The site on the 14 kDa subunit of human replication protein A posed a problem of mixed chemistry. A small hydrophobic patch of methionine, phenylalanine and isoleucine lay on β-strands among lysines, glutamates and polar loops. An antibody Fv had to cover the nonpolar surface without leaving the surrounding polar groups buried and unpaired.

Target sequence: VDMMDLPRSRINAGMLAQFIDKPVCFVGRLEKIHPTGKMFILSDGEGKNGTIELMEPLDEEISGIVEVVGRVTAKATILCTSYVQFKEDSHPFDLGLYNEAVKIIHDFPQFYPLGIVQHD

Starting Fv sequence: VH: EVQLVESGGGLVQPGGSLRLSCAASGFTFRNYEMNWVRQAPGKGLEWVGQIRQKYKGYTTHYAESVKGRFTISRDDSKNSLYLQMNSLKTEDTAVYYCARESVFDWGLDYWGQGTTVTVSS VL: DIVMTQTPLSLSVTPGQPASISCKSSQSLLDYLGLSKLNWVLQKPGQSPQRLIYEASYRASGVPDRFSGSGSGTDFTLKISRVEAEDVGVYYCMQSYENITFGQGTKLEIK

Predicted complex (target, then binder):
Amino acid sequence: VDMMDLPRSRINAGMLAQFIDKPVCFVGRLEKIHPTGKMFILSDGEGKNGTIELMEPLDEEISGIVEVVGRVTAKATILCTSYVQFKEDSHPFDLGLYNEAVKIIHDFPQFYPLGIVQHD
Amino acid sequence: EVQLVESGGGLVQPGGSLRLSCAASGFTFRNYEMNWVRQAPGKGLEWVGQIRQKYKGYTTHYAESVKGRFTISRDDSKNSLYLQMNSLKTEDTAVYYCARESVFDWGLDYWGQGTTVTVSS
Amino acid sequence: DIVMTQTPLSLSVTPGQPASISCKSSQSLLDYLGLSKLNWVLQKPGQSPQRLIYEASYRASGVPDRFSGSGSGTDFTLKISRVEAEDVGVYYCMQSYENITFGQGTKLEIK
Repeated sequence: VDMMDLPRSRINAGMLAQFIDKPVCFVGRLEKIHPTGKMFILSDGEGKNGTIELMEPLDEEISGIVEVVGRVTAKATILCTSYVQFKEDSHPFDLGLYNEAVKIIHDFPQFYPLGIVQHD
Repeated sequence: EVQLVESGGGLVQPGGSLRLSCAASGFTFRNYEMNWVRQAPGKGLEWVGQIRQKYKGYTTHYAESVKGRFTISRDDSKNSLYLQMNSLKTEDTAVYYCARESVFDWGLDYWGQGTTVTVSS
Repeated sequence: DIVMTQTPLSLSVTPGQPASISCKSSQSLLDYLGLSKLNWVLQKPGQSPQRLIYEASYRASGVPDRFSGSGSGTDFTLKISRVEAEDVGVYYCMQSYENITFGQGTKLEIK
């Protein structure tokens, strides 16, 4: 039996405080990695930073655009459960355009239900 | 290079008011929590308070010794941090430091040179 | 408030000899990632404070490797393997777990 995934809101750094304790997806450009490998900084399409926390240290080098799935902590950081590095070989990822899409998603919640498909 | 420059210190009588400023450069100011720390003559360091980033509502926290009398504010468009000090007491005499909060560990990773406030009659 | 207690409050050291400063907190400084929010700060005579150590054991940029921090939770130590004349000043431990507080300071002098 497949378990249904809970919906994850796509957010930018400006929305972190509104999503405390909720599952989120955050996309940004890698700025800095803590020496322990347990934290790193992503900047969103507005140049605002989100702090990403890991229970286990990074075991690989990361760079460029990273998509993080996790839960927003009480300190408005993201406790990461998984991440994906985007490949920018032939076409750079447009982080600014992505950020505009994120804002649209939140301006029109009737098209982005929390765990429920809306048919209207 | 990260720089923090305090100004606005001076001599003031008890019960008076004074506003300190801290000009920041060399980093993206809006992405950092900011703090004030003071040091009375011949004494140790004492935390005064903190102001958080815009997306955290510019929330402030204060040491009990200054709560209700001091107000921390910031202007991200001017890269500036402020400390409004009201109802000043002689025990507020100190050097006041502006300090940047580290995003990883929440410690104070850069400090200004300080500005001196003297409260006496 | 988290109370930070340093010992000793004053330390006089012959150049080239080691020095050690202890700091205890009234409650654990461990976060849920297992990192202790303990910093060491140095204020040299006539200067503003500067950070030496963060998260108990990590040296800030430009800090010589003769400085080392250790400890976890509530008990922390700063060691200087070979004290030099430029190390004179007041050393503070500082917790950044909740509403920053400082220890009383340890004055290091050369004898």

Residues were numbered sequentially along each chain, not by an antibody convention. All structures and binding outcomes were predicted from models of the interface, not measured. Each variant was built on, and compared with, the best design up to that point, termed the reference.

## Variant 1

With heavy Val103Gln and Phe104Leu and light Ser36Asn and Tyr58Phe included, the Fv was predicted to outbind the starting design. In CDR-H3, heavy Gln103 kept the valine's contact with target Ile41 and added hydrogen bonds to Asn49 and, through its backbone, Thr51. Heavy Leu104 gave up target Ile33 but still covered Lys32, His34, Met39, Phe40 and Ile41. Light Phe58 reached target His34 as well as Pro35 and Thr36, while light Asn36 made no lasting contact. The added hydrogen bonds plausibly helped, although no mutation was isolated. All four were carried forward.

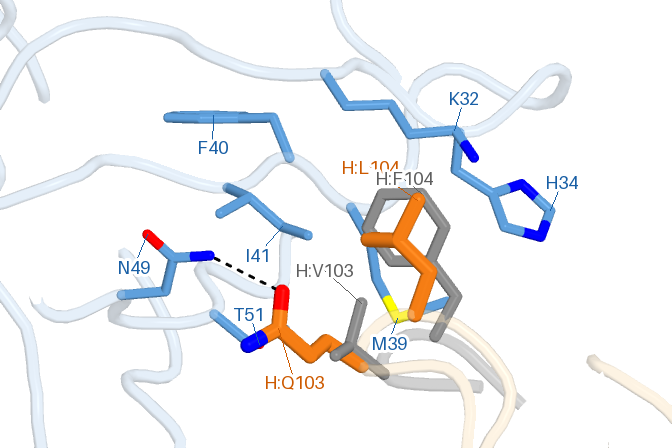
Heavy Phe104Leu and Val103Gln (old side chains gray, new orange) beside target residues in blue, including Met39, Ile41 and Asn49. Each close-up shows one of several predicted models, with close polar atoms joined by dashes; the text follows the consensus of the predictions, so the two can differ.

## Variant 2

Heavy Arg52Ser and Trp106Met seemed to help predicted binding. Heavy position 52, in CDR-H2, had no stable target contact with either residue. Heavy Trp106 had rested against target Thr77, a contact methionine did not keep, and heavy Gln103 lost its bond to target Thr51. These losses did not explain the gain. The variant became the reference.

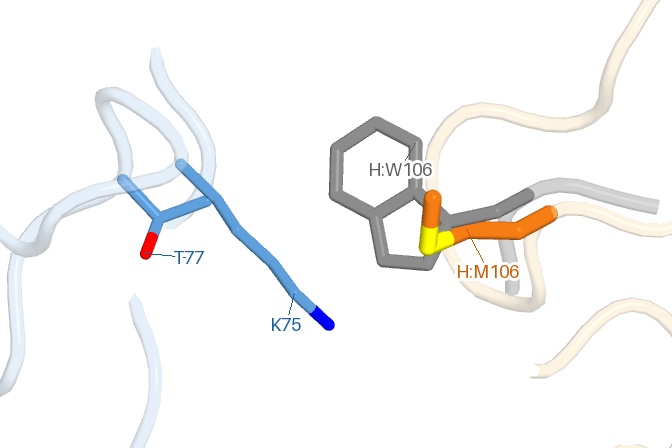
Heavy Trp106Met with target Lys75 and Thr77.

## Variant 3

Applied to the reference, heavy Asn31Asp, Tyr32Phe and Leu104Arg with light Phe58Tyr strongly disfavored modelled binding. The complex could not be placed reliably, so its new contacts were unknown. Heavy Asn31 had hydrogen-bonded to the backbone of target Gly47 and Asn49, and heavy Leu104 had covered the hydrophobic patch. Charge at either position may have been disruptive. The reference was retained.

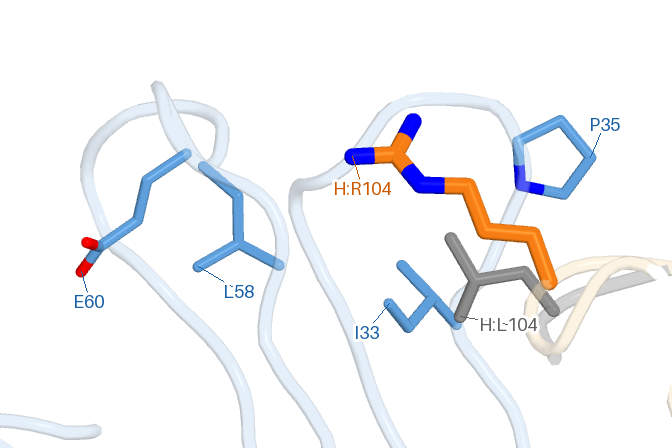
Heavy Leu104Arg, with the old binder laid onto the new pose, beside target Ile33, Pro35, Leu58 and Glu60.

## Variant 4

With heavy Arg30Ser and light Phe58Tyr included, the Fv was expected to track the reference closely. Heavy Ser30 traded the arginine's hydrogen bond to the target Glu46 backbone for one to Lys48. Light Tyr58 lay against target Pro35 and Thr36 just as phenylalanine had, suggesting that the hydroxyl mattered little. Neither mutation was kept.

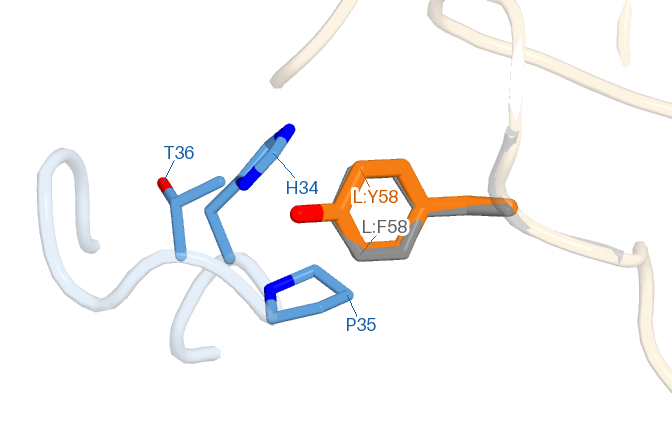
Light Phe58Tyr with target His34, Pro35 and Thr36.

## Variant 5

Heavy Arg30Ser with light Gly34Asp, Phe58Tyr and Ile100Phe appeared to hurt computed binding. Light Asp34 only grazed target Lys38, as glycine had, and light Phe100 made no stable contact. Heavy Ser30 found no partner this time, and heavy Asn31 lost its packing with target Lys48. Comparison with variant 4 implicated light Gly34Asp or Ile100Phe, perhaps through altered loop shape. The variant was discarded.

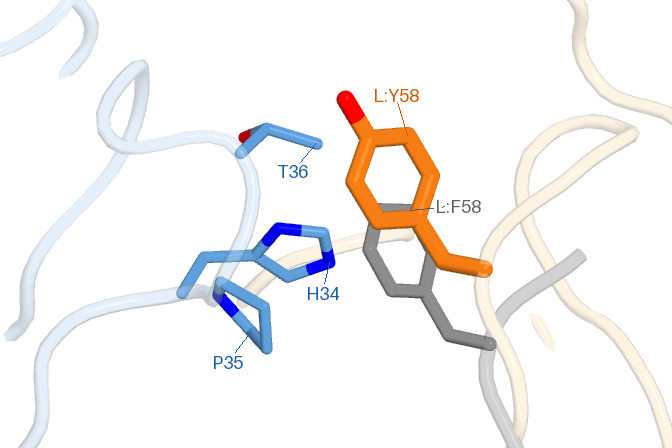
Light Phe58Tyr in this variant, beside target His34, Pro35 and Thr36.

## Variant 6

Introduced into the reference, heavy Leu104Glu and light Tyr97Leu strongly disfavored predicted binding. Heavy Glu104 formed a salt bridge with target Lys32 but abandoned Met39, Phe40 and Ile41, and light Leu33 also lost target Met39. Light Leu97 merely brushed target Lys75. The ion pair probably could not repay the lost hydrophobic burial, and the reference stood.

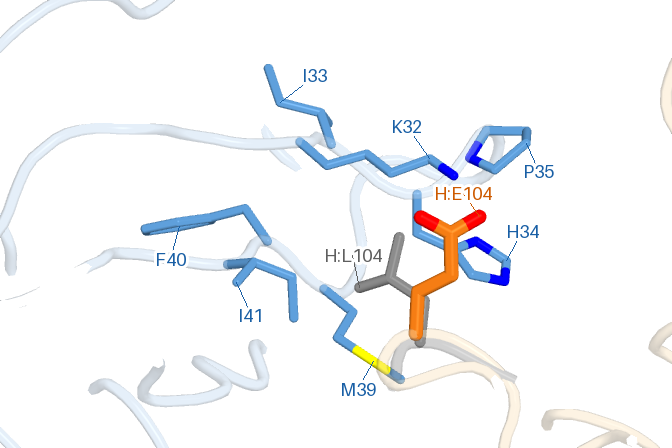
Heavy Leu104Glu with target residues including Lys32, Met39, Phe40 and Ile41.

## Variant 7

Carrying heavy Lys54Ser and Tyr58Gly, the Fv was predicted to outbind the reference by a wide margin. Neither CDR-H2 position contacted the target consistently before or after, so the contacts offered no explanation. Smaller residues may have let the loop settle more favorably around neighboring heavy Tyr55 and Lys56, which did touch the target. Both mutations entered the reference.

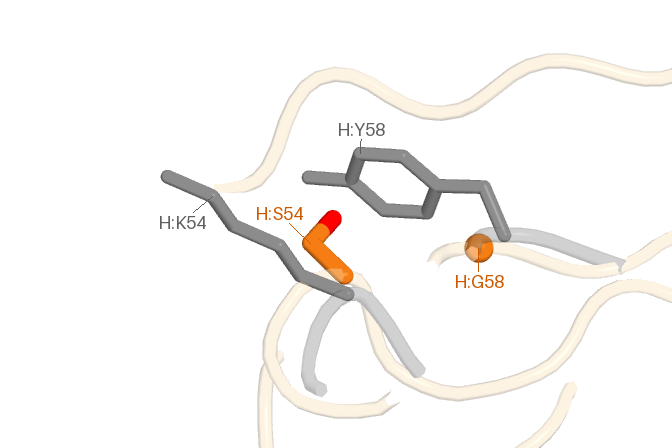
Heavy Lys54Ser and Tyr58Gly, with no target residue near enough to be drawn.

## Variant 8

Heavy Tyr55Gln and Met106Glu with light Tyr32His and Tyr54Glu seemed to hurt modelled binding severely. Heavy Gln55 kept the hydrogen bond to the target Asn49 backbone but lost the ring's contacts with helical Ala13 and Gly14. Light His32 likewise bonded to target Glu53 without the former packing, and light Glu55 lost its bond to target His34. A new salt bridge from heavy Glu106 to target Lys75 apparently did not compensate. None of the mutations was kept.

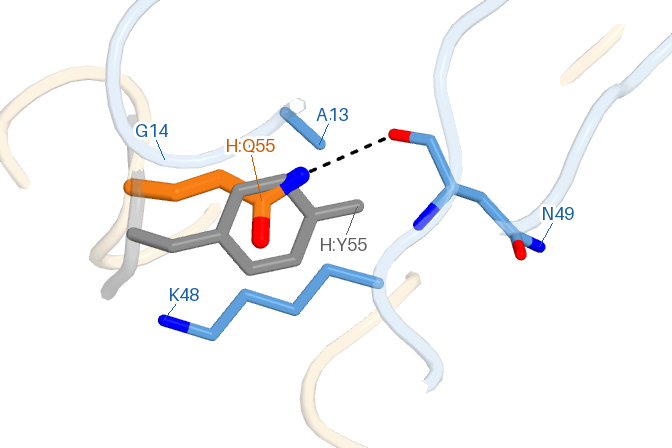
Heavy Tyr55Gln with target Ala13, Gly14, Lys48 and Asn49.

## Variant 9

Applied together, heavy Tyr55Asn, Gln103His and Leu104Asp and light Tyr54Phe strongly disfavored computed binding. Heavy Asp104 lost target Lys32, Phe40 and Ile41, and heavy Asn55 lost target Gly14 and Lys48. Heavy His103 still bonded to target Asn49, and light Phe54 packed more closely with target Pro35. As in variant 6, a carboxylate facing the hydrophobic patch was a likely liability, possibly compounded by the missing tyrosine ring in CDR-H2. The reference was unchanged.

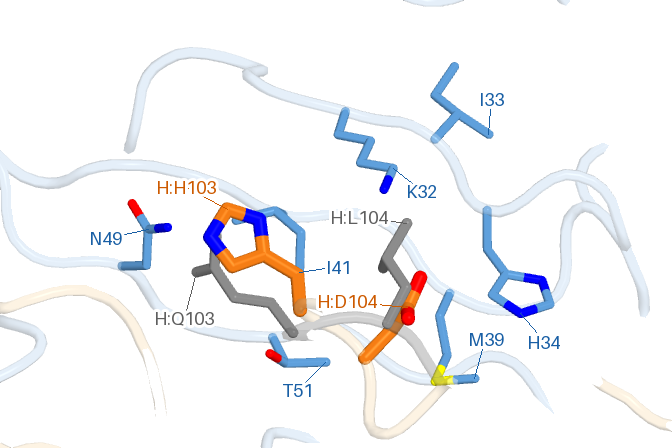
Heavy Leu104Asp and Gln103His with target residues including His34, Met39, Ile41 and Asn49.

## Variant 10

With heavy Gln103Val and light Phe58Tyr included, the Fv was expected to underperform the reference. Heavy Val103 touched target Ile41 but lost the hydrogen bond to Asn49, and heavy Leu104 slipped off target Met39 and Phe40. Light Tyr58 preserved the existing contacts and had been tolerated in variant 4, making valine the likelier cause. Both reversions were rejected.

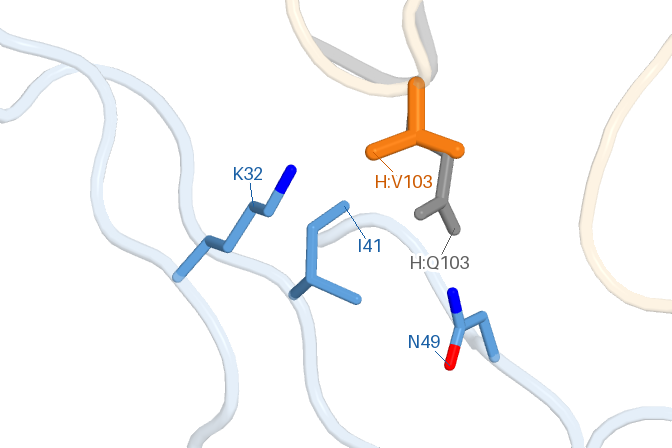
Heavy Gln103Val with target Lys32, Ile41 and Asn49.

## Variant 11

Heavy Glu33Val and Lys56Leu with light Leu30Val and Asp31Asn seemed not to matter for predicted binding. Heavy Leu56 kept target Ala76 and added Leu16, while the other mutated residues had no persistent target contact. Heavy Gln103 lost its hydrogen bond to target Asn49 as heavy Tyr32 gained one to target Lys32, so gains and losses may have cancelled. The variant was not adopted.

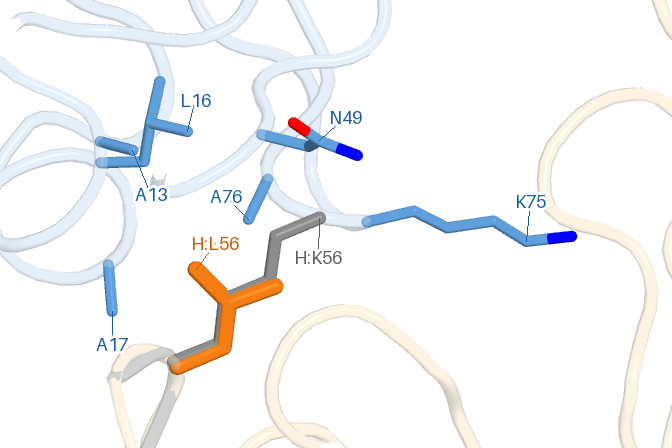
Heavy Lys56Leu with target residues including Leu16 and Ala76.

## Variant 12

Applied to the reference, heavy Arg30Asn, Asn31Tyr and Gln103Ile with light Glu55Ser strongly disfavored modelled binding. No trustworthy arrangement of the complex emerged. Each replaced residue had made hydrogen bonds, the heavy ones to the target loop spanning Glu46 to Asn49 and light Glu55 to target His34. Disturbing them together may have unanchored the Fv, although no single mutation could be blamed. The reference was retained.

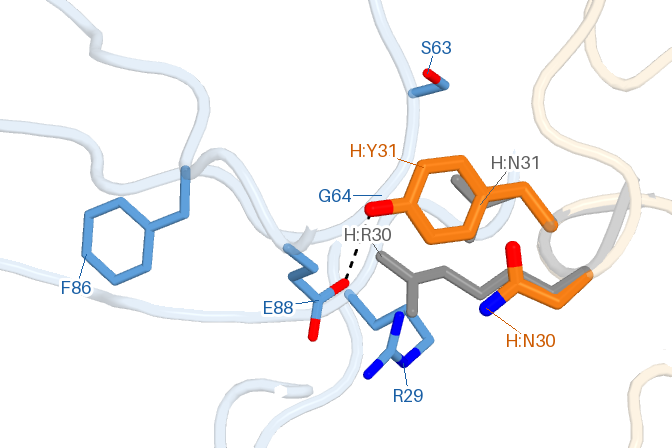
Heavy Asn31Tyr and Arg30Asn, with the old binder laid onto the new pose, beside target Arg29, Ser63, Gly64, Phe86 and Glu88.

## Variant 13

Bearing heavy Gln103Asn and light Phe58Met, the Fv was predicted to bind much like the reference. Heavy Asn103 left target Asn49, bonding instead to Lys32 and touching Ile41, and heavy Tyr32 also bonded to target Lys32. Light Met58 kept target Pro35 but not Thr36. Heavy Leu104 lost target Met39 and Phe40, as in variant 10, but here the new hydrogen bonds may have offset that loss. Neither mutation was carried forward.

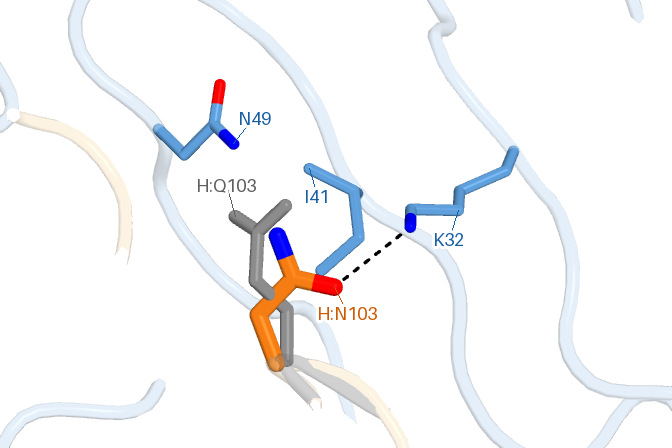
Heavy Gln103Asn with target Lys32, Ile41 and Asn49.

## Variant 14

Heavy Arg30Ser and Lys56Leu appeared to make little difference to computed binding. Heavy Ser30 lost the backbone bond to target Glu46, while heavy Leu56 again added target Leu16 to Ala76. Together with variants 4 and 11, this suggested that both positions were tolerant. The reference stood.

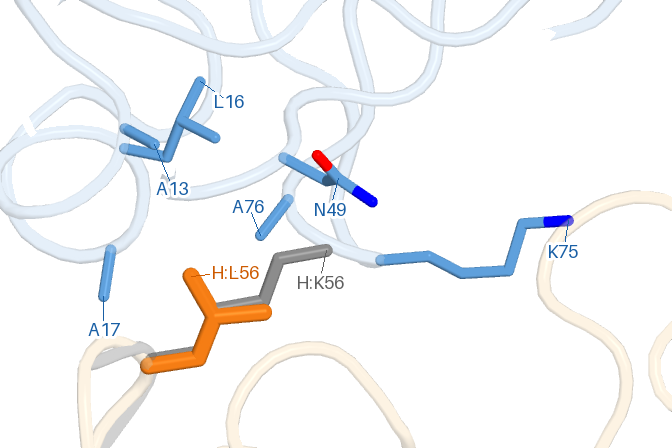
Heavy Lys56Leu in this variant, with target residues including Ala13, Leu16 and Ala76.

## Final design and site preferences

Variant 7 was the best design overall, with a confidently modelled interface and far better predicted binding than the start. It carried heavy Arg52Ser, Lys54Ser, Tyr58Gly, Val103Gln, Phe104Leu and Trp106Met, and light Ser36Asn and Tyr58Phe.

Final Fv sequence: VH: EVQLVESGGGLVQPGGSLRLSCAASGFTFRNYEMNWVRQAPGKGLEWVGQISQSYKGGTTHYAESVKGRFTISRDDSKNSLYLQMNSLKTEDTAVYYCARESQLDMGLDYWGQGTTVTVSS VL: DIVMTQTPLSLSVTPGQPASISCKSSQSLLDYLGLNKLNWVLQKPGQSPQRLIYEASFRASGVPDRFSGSGSGTDFTLKISRVEAEDVGVYYCMQSYENITFGQGTKLEIK

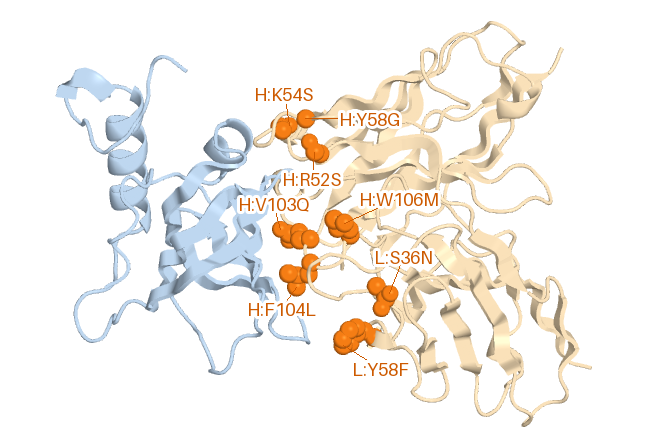
The final complex, with the target pale blue, the binder pale orange and side chains that differ from the start as orange spheres.

The predictions favored a hydrophobic center surrounded by hydrogen bonds. At the center, heavy Leu104 covered target Met39, Phe40 and Ile41, with light Leu33 alongside on target Met39 and Met55. Heavy 103 suited an amide side chain better than valine. Around these, the favored designs kept heavy Asn31 on the target backbone at Gly47 and Asn49, light Glu55 on target His34, and tyrosines that both packed and hydrogen-bonded at heavy 55 and light 32, although these were only ever changed in combination. Small residues at heavy 54 and 58 were favored as a pair despite making no stable contact, whereas heavy 30, heavy 56 and light 58 tolerated substitution. The predictions argued against charge at heavy 104, against exchanging nonpolar packing for salt bridges to the target's lysines, and against replacing several hydrogen-bonding residues at once.